Designing a minibinder for a Corynebacterium single-stranded DNA-binding protein

The target is single-stranded DNA-binding protein from Corynebacterium: MKSINHIVVDGNAVADAELFVTKTGISICKFRLAHNHRKKNQQTGQWETTNTSFWNVSYLGNDAEALVSQIKKGARWQVAGQVEIEQWEDREGNRQRTPSIKADVVTEVPSLRPNGAVNGAPARDPWNSTPQGGFPQNEQPPF

The starting design is a 74-residue minibinder: SASAYEEDIFEVLFLFSHYGPETRREFYDILESPENEDERVLAFAEKYAAPSSVEAVMRKMRRAIRSYREERRQ

Predicted structure:
Amino acid sequence: MKSINHIVVDGNAVADAELFVTKTGISICKFRLAHNHRKKNQQTGQWETTNTSFWNVSYLGNDAEALVSQIKKGARWQVAGQVEIEQWEDREGNRQRTPSIKADVVTEVPSLRPNGAVNGAPARDPWNSTPQGGFPQNEQPPF
Amino acid sequence: SASAYEEDIFEVLFLFSHYGPETRREFYDILESPENEDERVLAFAEKYAAPSSVEAVMRKMRRAIRSYREERRQ
Repeated sequence: MKSINHIVVDGNAVADAELFVTKTGISICKFRLAHNHRKKNQQTGQWETTNTSFWNVSYLGNDAEALVSQIKKGARWQVAGQVEIEQWEDREGNRQRTPSIKADVVTEVPSLRPNGAVNGAPARDPWNSTPQGGFPQNEQPPF
Repeated sequence: SASAYEEDIFEVLFLFSHYGPETRREFYDILESPENEDERVLAFAEKYAAPSSVEAVMRKMRRAIRSYREERRQ
């Protein structure tokens, strides 16, 4: 029986992708996606972001260098691959867990909206913890 | 939520997410000991990254080390 671990996620790049080349010459495209969970407010009819999930993505295909040059902050991308929960131990012995996606497919999602208002930029990084509305401007449907 | 030094540490660990736990332990050893930091950061980067990535690794490591030590002073 085959063991299955596969996820598909789309989101907006938090920053431009980065290239890391290992000692043995393997090129790895690394970037982070913000996936906004959105819900339509039944009283106002407006779409609201209720949560944002951040995904660390790495891609090791032969075209990793070319892909790096294409992934710009704010652009919408879809990734498919294996989820890994990386575990590490801090200096107090506490276990920390960081989810990541080892992608085998990375595809840009073009904007089809006539005004393209949110295409191209994530508005917020929640790690900076300021209480203001980032990319999730509730005027746009999530799909 | 994560502090600033935790975010900087995560950035380094993310670079090496395809390496084993020994790489993470070596990085933590550098964080814990200030002796010969520049030499140890360079040696670590050259051990695990191609020449084209060494400067980027060193930059991220130095940022994480600085943040880590500033947090400990508080």

Every structure and effect on binding here is a computed best guess, not a measurement.

1. Following a mutation of L to N at position 13, the binder is predicted to hold the target about as tightly as the starting design, which remains the running best. In helix 1, L13 rests against the target's W88, whereas the polar asparagine only grazes it. Around the target's R91, the binder's Y5 and E71 gain contacts while E32 loses one, and this rearrangement may offset the loss.

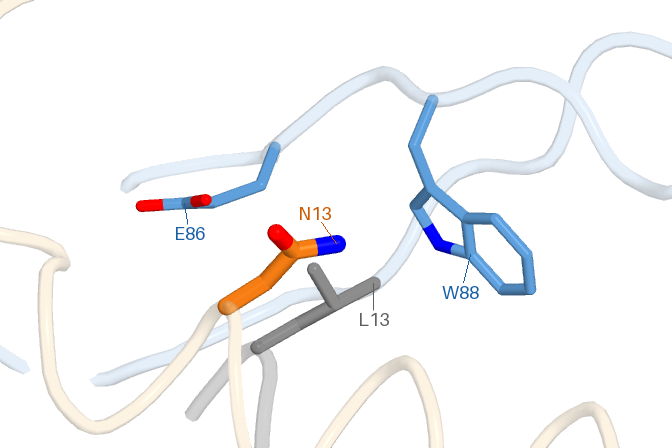
L to N at position 13 near the target's E86 and W88, with the old side chain in gray, the new one in orange and target residues in blue. Throughout, dashed lines are the polar contacts of just the one model drawn; a bond that most other predictions lack is treated as absent in the text.

2. Given F to Y at position 16 and Y to H at position 19, predicted binding drops. At the end of helix 1, Y16 meets the target's F20 just as phenylalanine does. In the following loop, however, H19 gives up the tyrosine's contacts with the target's F20 and T22, and the binder's A50 loses its backbone hydrogen bond to T22. The smaller ring at position 19 is the likelier cause, though neither mutation is tested alone.

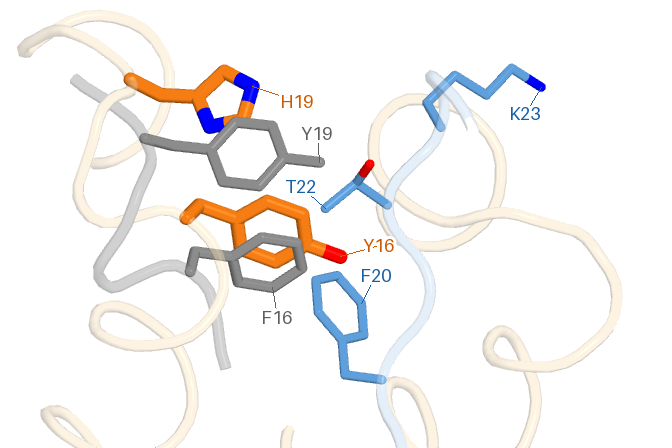
Y to H at position 19 and F to Y at position 16, with the target's F20, T22 and K23.

3. The likely effect of F to Y at position 14, E to D at 46, S to A at 52 and V to R at 57 is that binding gets far weaker. The variant cannot be placed reliably on the target, so only the old contacts offer clues. The binder's F14 lies against the target's K30, N56 and V57, while the binder's own V57, in helix 4, touches the target's F20. An added hydroxyl or a long charged side chain could disrupt either patch.

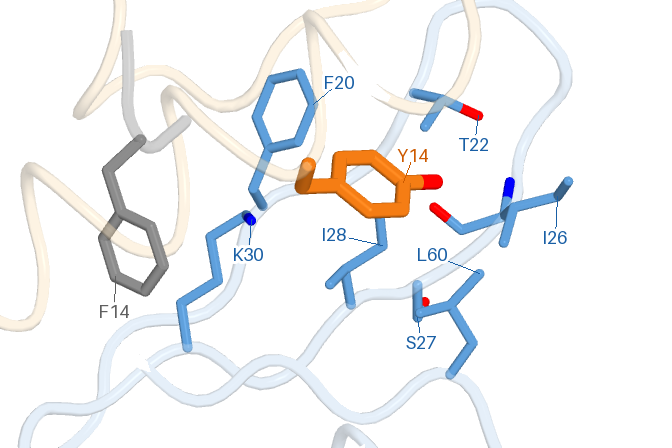
F to Y at position 14, overlaid on the earlier design's pose, with target residues including F20, I28, K30 and L60.

4. Following F to S at position 14 and E to G at position 32, the binder is expected to bind far less tightly, and no dependable bound arrangement emerges. Serine is too small to fill the space of the F14 ring. Glycine removes the side chain that meets the target's R91 and may also loosen helix 2. Either could contribute.

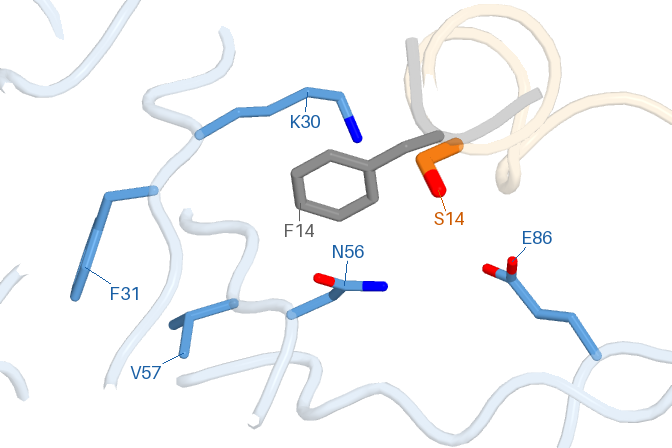
F to S at position 14, overlaid on the earlier design's pose, near the target's K30, N56 and V57.

5. With S to H at position 17 and A to Y at position 49, modelled binding stays level, and neither loop mutation is kept. H17 trades the serine's hydrogen bond to the target's K30 for contact with K102. Y49 spreads across the target's F20, V21 and T22, where alanine reaches only F20. But the binder's F16 and Y19 lose their hold on that stretch, so the new ring may simply displace existing packing.

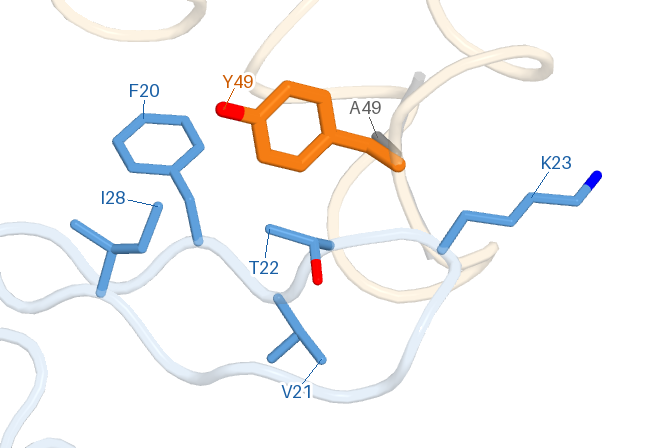
A to Y at position 49, beside the target's F20, V21 and T22.

6. The predicted effect of Y to K at position 19 and A to V at position 50 is far weaker binding, with the binder's placement left uncertain. In the running best, Y19 covers the target's F20 and T22, and the backbone of loop residue A50 hydrogen-bonds to that of the target's V21 and T22. Such pairing needs a close approach, which a branched valine might hinder, while lysine lacks the flat face of tyrosine.

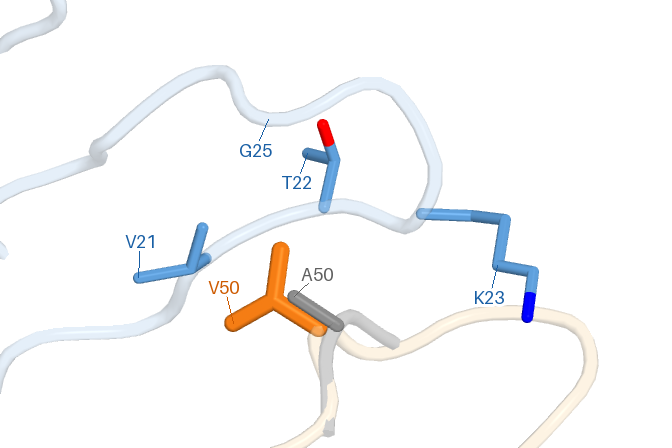
A to V at position 50, overlaid on the earlier design's pose, near the target's V21, T22 and K23.

7. Following A to F at position 56, the binder is predicted to bind more tightly, and this variant becomes the running best. The alanine in helix 4 makes no lasting contact, but phenylalanine reaches the target's E18, probably extending the packed surface. Elsewhere, the binder's F14 gains contact with the target's S100 and Y28 hydrogen-bonds to the backbone of the target's E89, although S17 loses its bond to the target's K30.

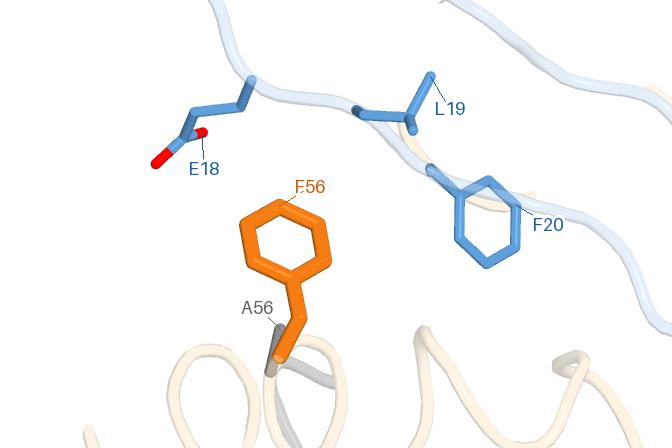
A to F at position 56, with the target's E18, L19 and F20.

8. Given I to L at position 9, F to R at 10, H to P at 18 and P to G at 34, computed binding drops. L9 loses the isoleucine's contact with the target's W88. R10 replaces a ring lying on the target's W88 and T98 with a positive charge near the target's R32, which likely repels it. P18 gives up the histidine's contacts with the target's L60 and K102, while position 34 stays off the interface. The cost may be shared among several mutations.

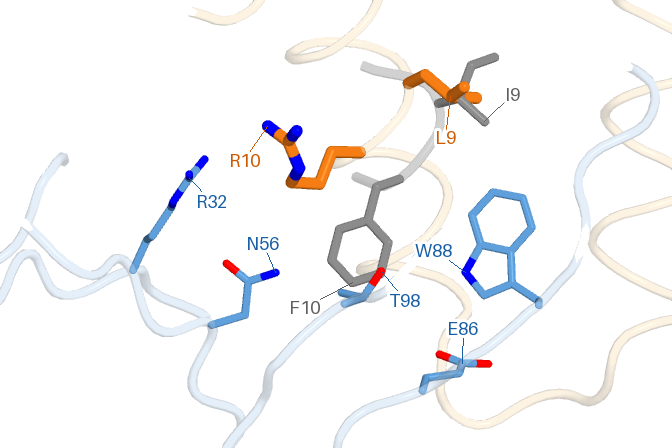
F to R at position 10 and I to L at position 9, near the target's R32, W88 and T98.

9. The expected effect of H to Q at position 18 and Y to N at position 28 is that binding gets much weaker. No trustworthy pose is found. Both mutations remove rings from the interface: H18 sits against the target's L60 and K102, and Y28, in helix 2, leans on the target's R91 and bonds to the backbone of E89. The replacement amides can form hydrogen bonds, but probably cannot supply the same shape.

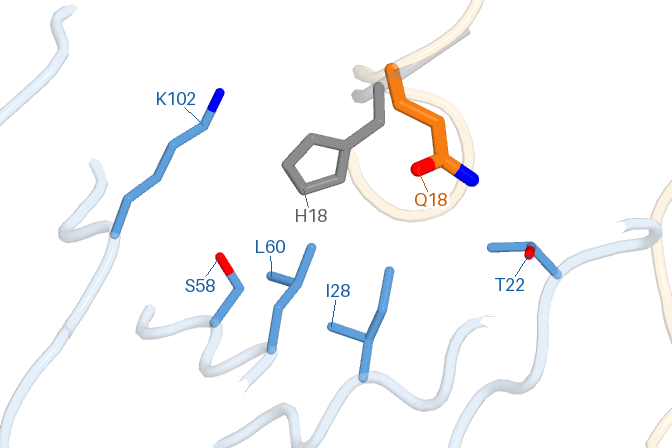
H to Q at position 18, overlaid on the earlier design's pose, near the target's I28, S58, L60 and K102.

10. Following F to L at position 10, Y to Q at 19, K to E at 47 and A to F at 49, the binder is modelled as binding far less tightly. L10 still meets the target's W88 and T98, F49 still meets F20, and position 47 only skims the target's K23 either way. Q19, however, nearly loses the target's T22. The whole binder shifts, with F16 and S53 no longer packed against the target's F20, so the damage may reach beyond any single site.

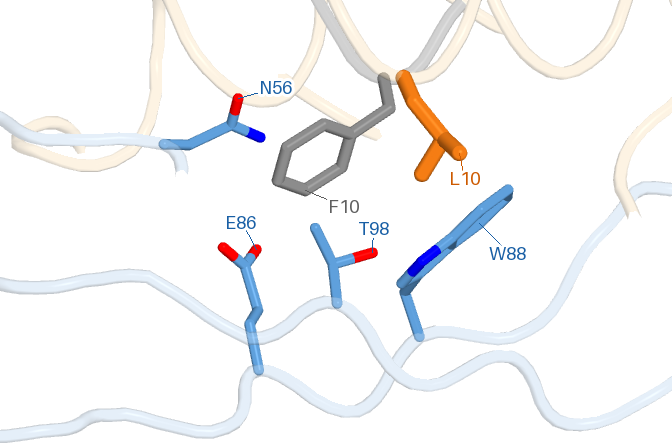
F to L at position 10, with the target's N56, E86, W88 and T98.

11. Given E to S at position 32, predicted binding stays level, and the running best is unchanged. Serine loses the glutamate's packing and salt bridge with the target's R91, while the binder's H18 picks up a hydrogen bond to the target's S58. The salt bridge appears dispensable. That points toward F14 as the costly loss in variant 4, although glycine can disturb a helix more than serine does.

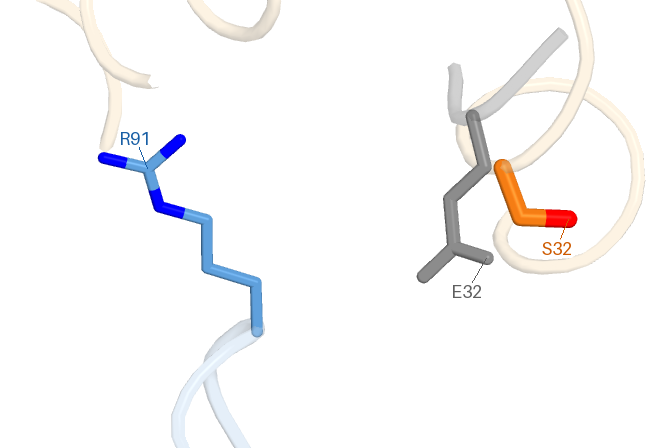
E to S at position 32, beside the target's R91.

12. The computed effect of S to A at position 17 is that binding gets weaker. Both side chains only brush the target's E86, so the contacts do not explain the result. A polar residue may help this loop hold its shape, which would fit the tolerance of histidine in variant 5.

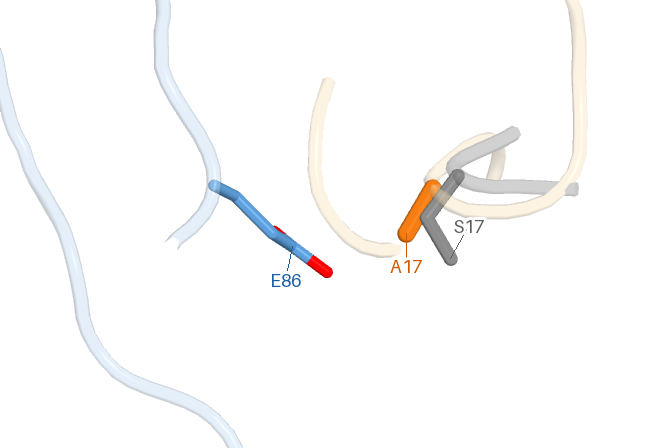
S to A at position 17, beside the target's E86.

13. Following L to F at position 15, Y to R at 28, S to Q at 53 and F to R at 56, the binder is expected to bind less tightly. F15 keeps the target's F20 but exchanges K30 for L19. R28 retains the bond to the target's E89 and moves from R91 to W88. Q53 touches the target's F20 and V21 without the serine's hydrogen bond, and R56 swaps packing against the target's E18 for a bond to the L19 backbone. The pose shifts, and the binder's V57 loses the target's F20. Removing the helpful F56 ring is a plausible part of the cost.

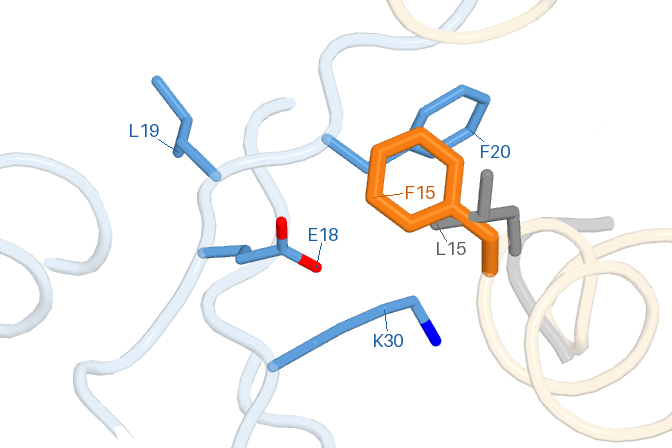
L to F at position 15, with the target's E18, L19, F20 and K30.

14. With E to N at position 32 and A to L at position 50, modelled binding falls sharply, and the binder has no convincing placement. Since variant 11 tolerates losing the salt bridge to the target's R91, suspicion falls on position 50. Like valine in variant 6, leucine may be too bulky to let the backbone pair with the target's V21 and T22.

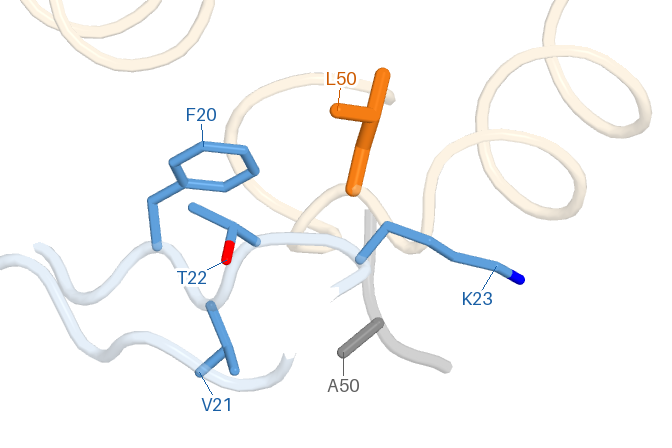
A to L at position 50, overlaid on the earlier design's pose, with the target's F20 through K23.

15. The predicted effect of D to Y at position 8, E to R at 32, E to R at 46 and S to Q at 53 is that binding gets stronger, and all four enter the running best. The binder's R32 forms a salt bridge with the target's E89, replacing the glutamate's bridge to R91. Q53 keeps the serine's contacts, including the bond to the target's V21 backbone, and adds packing against V21. In helix 3, R46 preserves a backbone hydrogen bond to the target's K23, while Y8 makes no steady contact. The pose also shifts, and the binder's R24 bonds to the backbone of the target's Q87. No one mutation can take the credit.

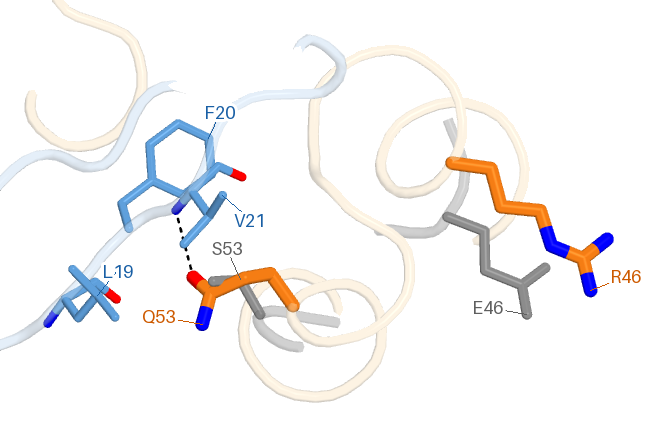
S to Q at position 53 and E to R at position 46, with the target's L19, F20 and V21.

16. Following Q to N at position 53, the binder is predicted to bind less tightly. Asparagine keeps the contacts with the target's F20 and V21 and even adds a hydrogen bond to the L19 backbone, but the binder's I9 loses touch with the target's R91. Perhaps the shorter side chain makes its bonds at the expense of the fit elsewhere.

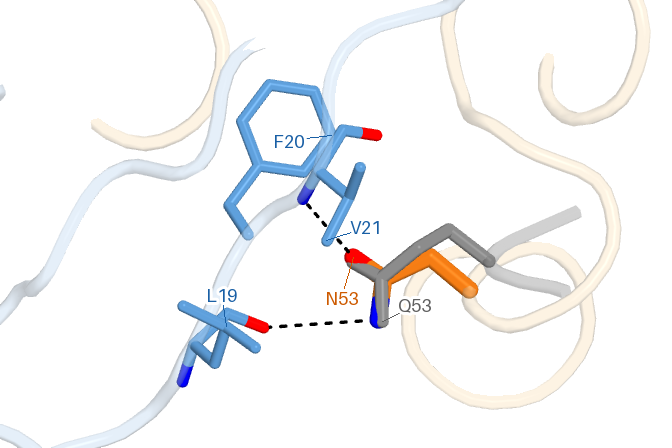
Q to N at position 53, with the target's L19, F20 and V21.

17. Given A to M at position 4 and P to E at position 21, computed binding rises, and both mutations are carried forward. Neither position has a steady target contact before or after, so the interface offers no explanation. The mutations might act indirectly, by steadying helix 1 or the start of helix 2.

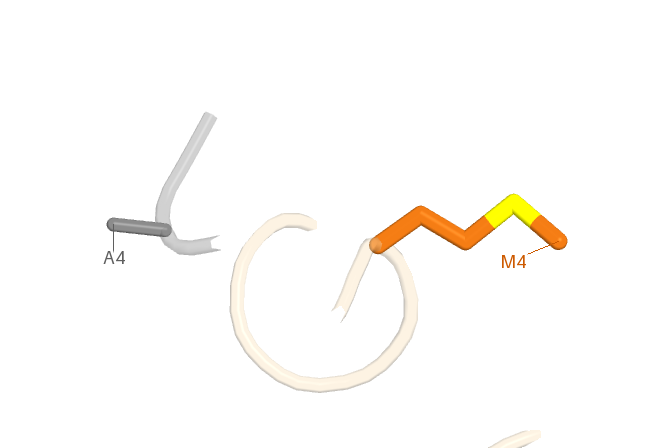
A to M at position 4, with the old binder overlaid on the new pose and no target residue close enough to draw.

18. The expected effect of R to E at position 46 and V to L at position 54 is that binding gets weaker. The restored glutamate keeps the backbone hydrogen bond to the target's K23, and position 54, in helix 4, stays off the interface. Farther away, the binder's I9 loses the target's W88 and E6 moves off the target's D90. The charge reversal or the larger leucine may alter how the helices sit, but the local contacts cannot say which.

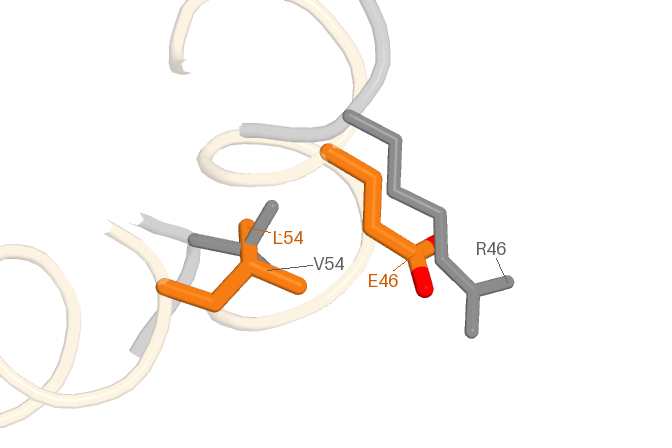
R to E at position 46 and V to L at position 54, with no target residue close enough to draw.

The best design overall is variant 17: SASMYEEYIFEVLFLFSHYGEETRREFYDILRSPENEDERVLAFARKYAAPSQVEFVMRKMRRAIRSYREERRQ

It carries A to M at position 4, D to Y at 8, P to E at 21, E to R at 32 and 46, S to Q at 53 and A to F at 56. It is predicted to bind far better than the starting design, with a confidently modelled interface.

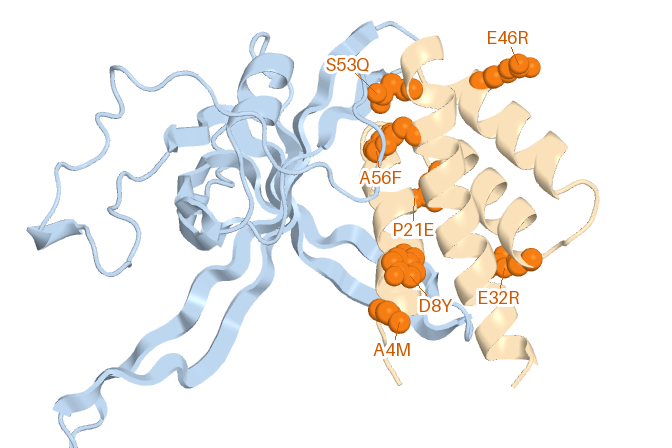
The final complex, with the target in pale blue, the binder in pale orange and side chains that differ from the start as orange spheres.

The predictions favor a binder that covers two aromatic residues of the target, F20 and W88. The binder's L15, F16, Y19, A49 and V57 surround the first, and its hydrophobic I9, F10 and L13 meet the second, though position 13 also accepts asparagine. Rings appear preferred at binder positions 14, 18, 19 and 28, on the evidence of combined mutations. The clearest single gain is phenylalanine at 56, reaching the target's E18.

Along the target's V21 to K23, the predictions favor backbone hydrogen bonds, with a small alanine at binder position 50 and glutamine over asparagine at 53. Serine fares better than alanine at 17, and arginine at 32 can pair with the target's E89, though a salt bridge from that position seems optional. The changes to avoid appear to be added bulk at 50, loss of the interface rings, and a positive charge at position 10, beside the target's R32.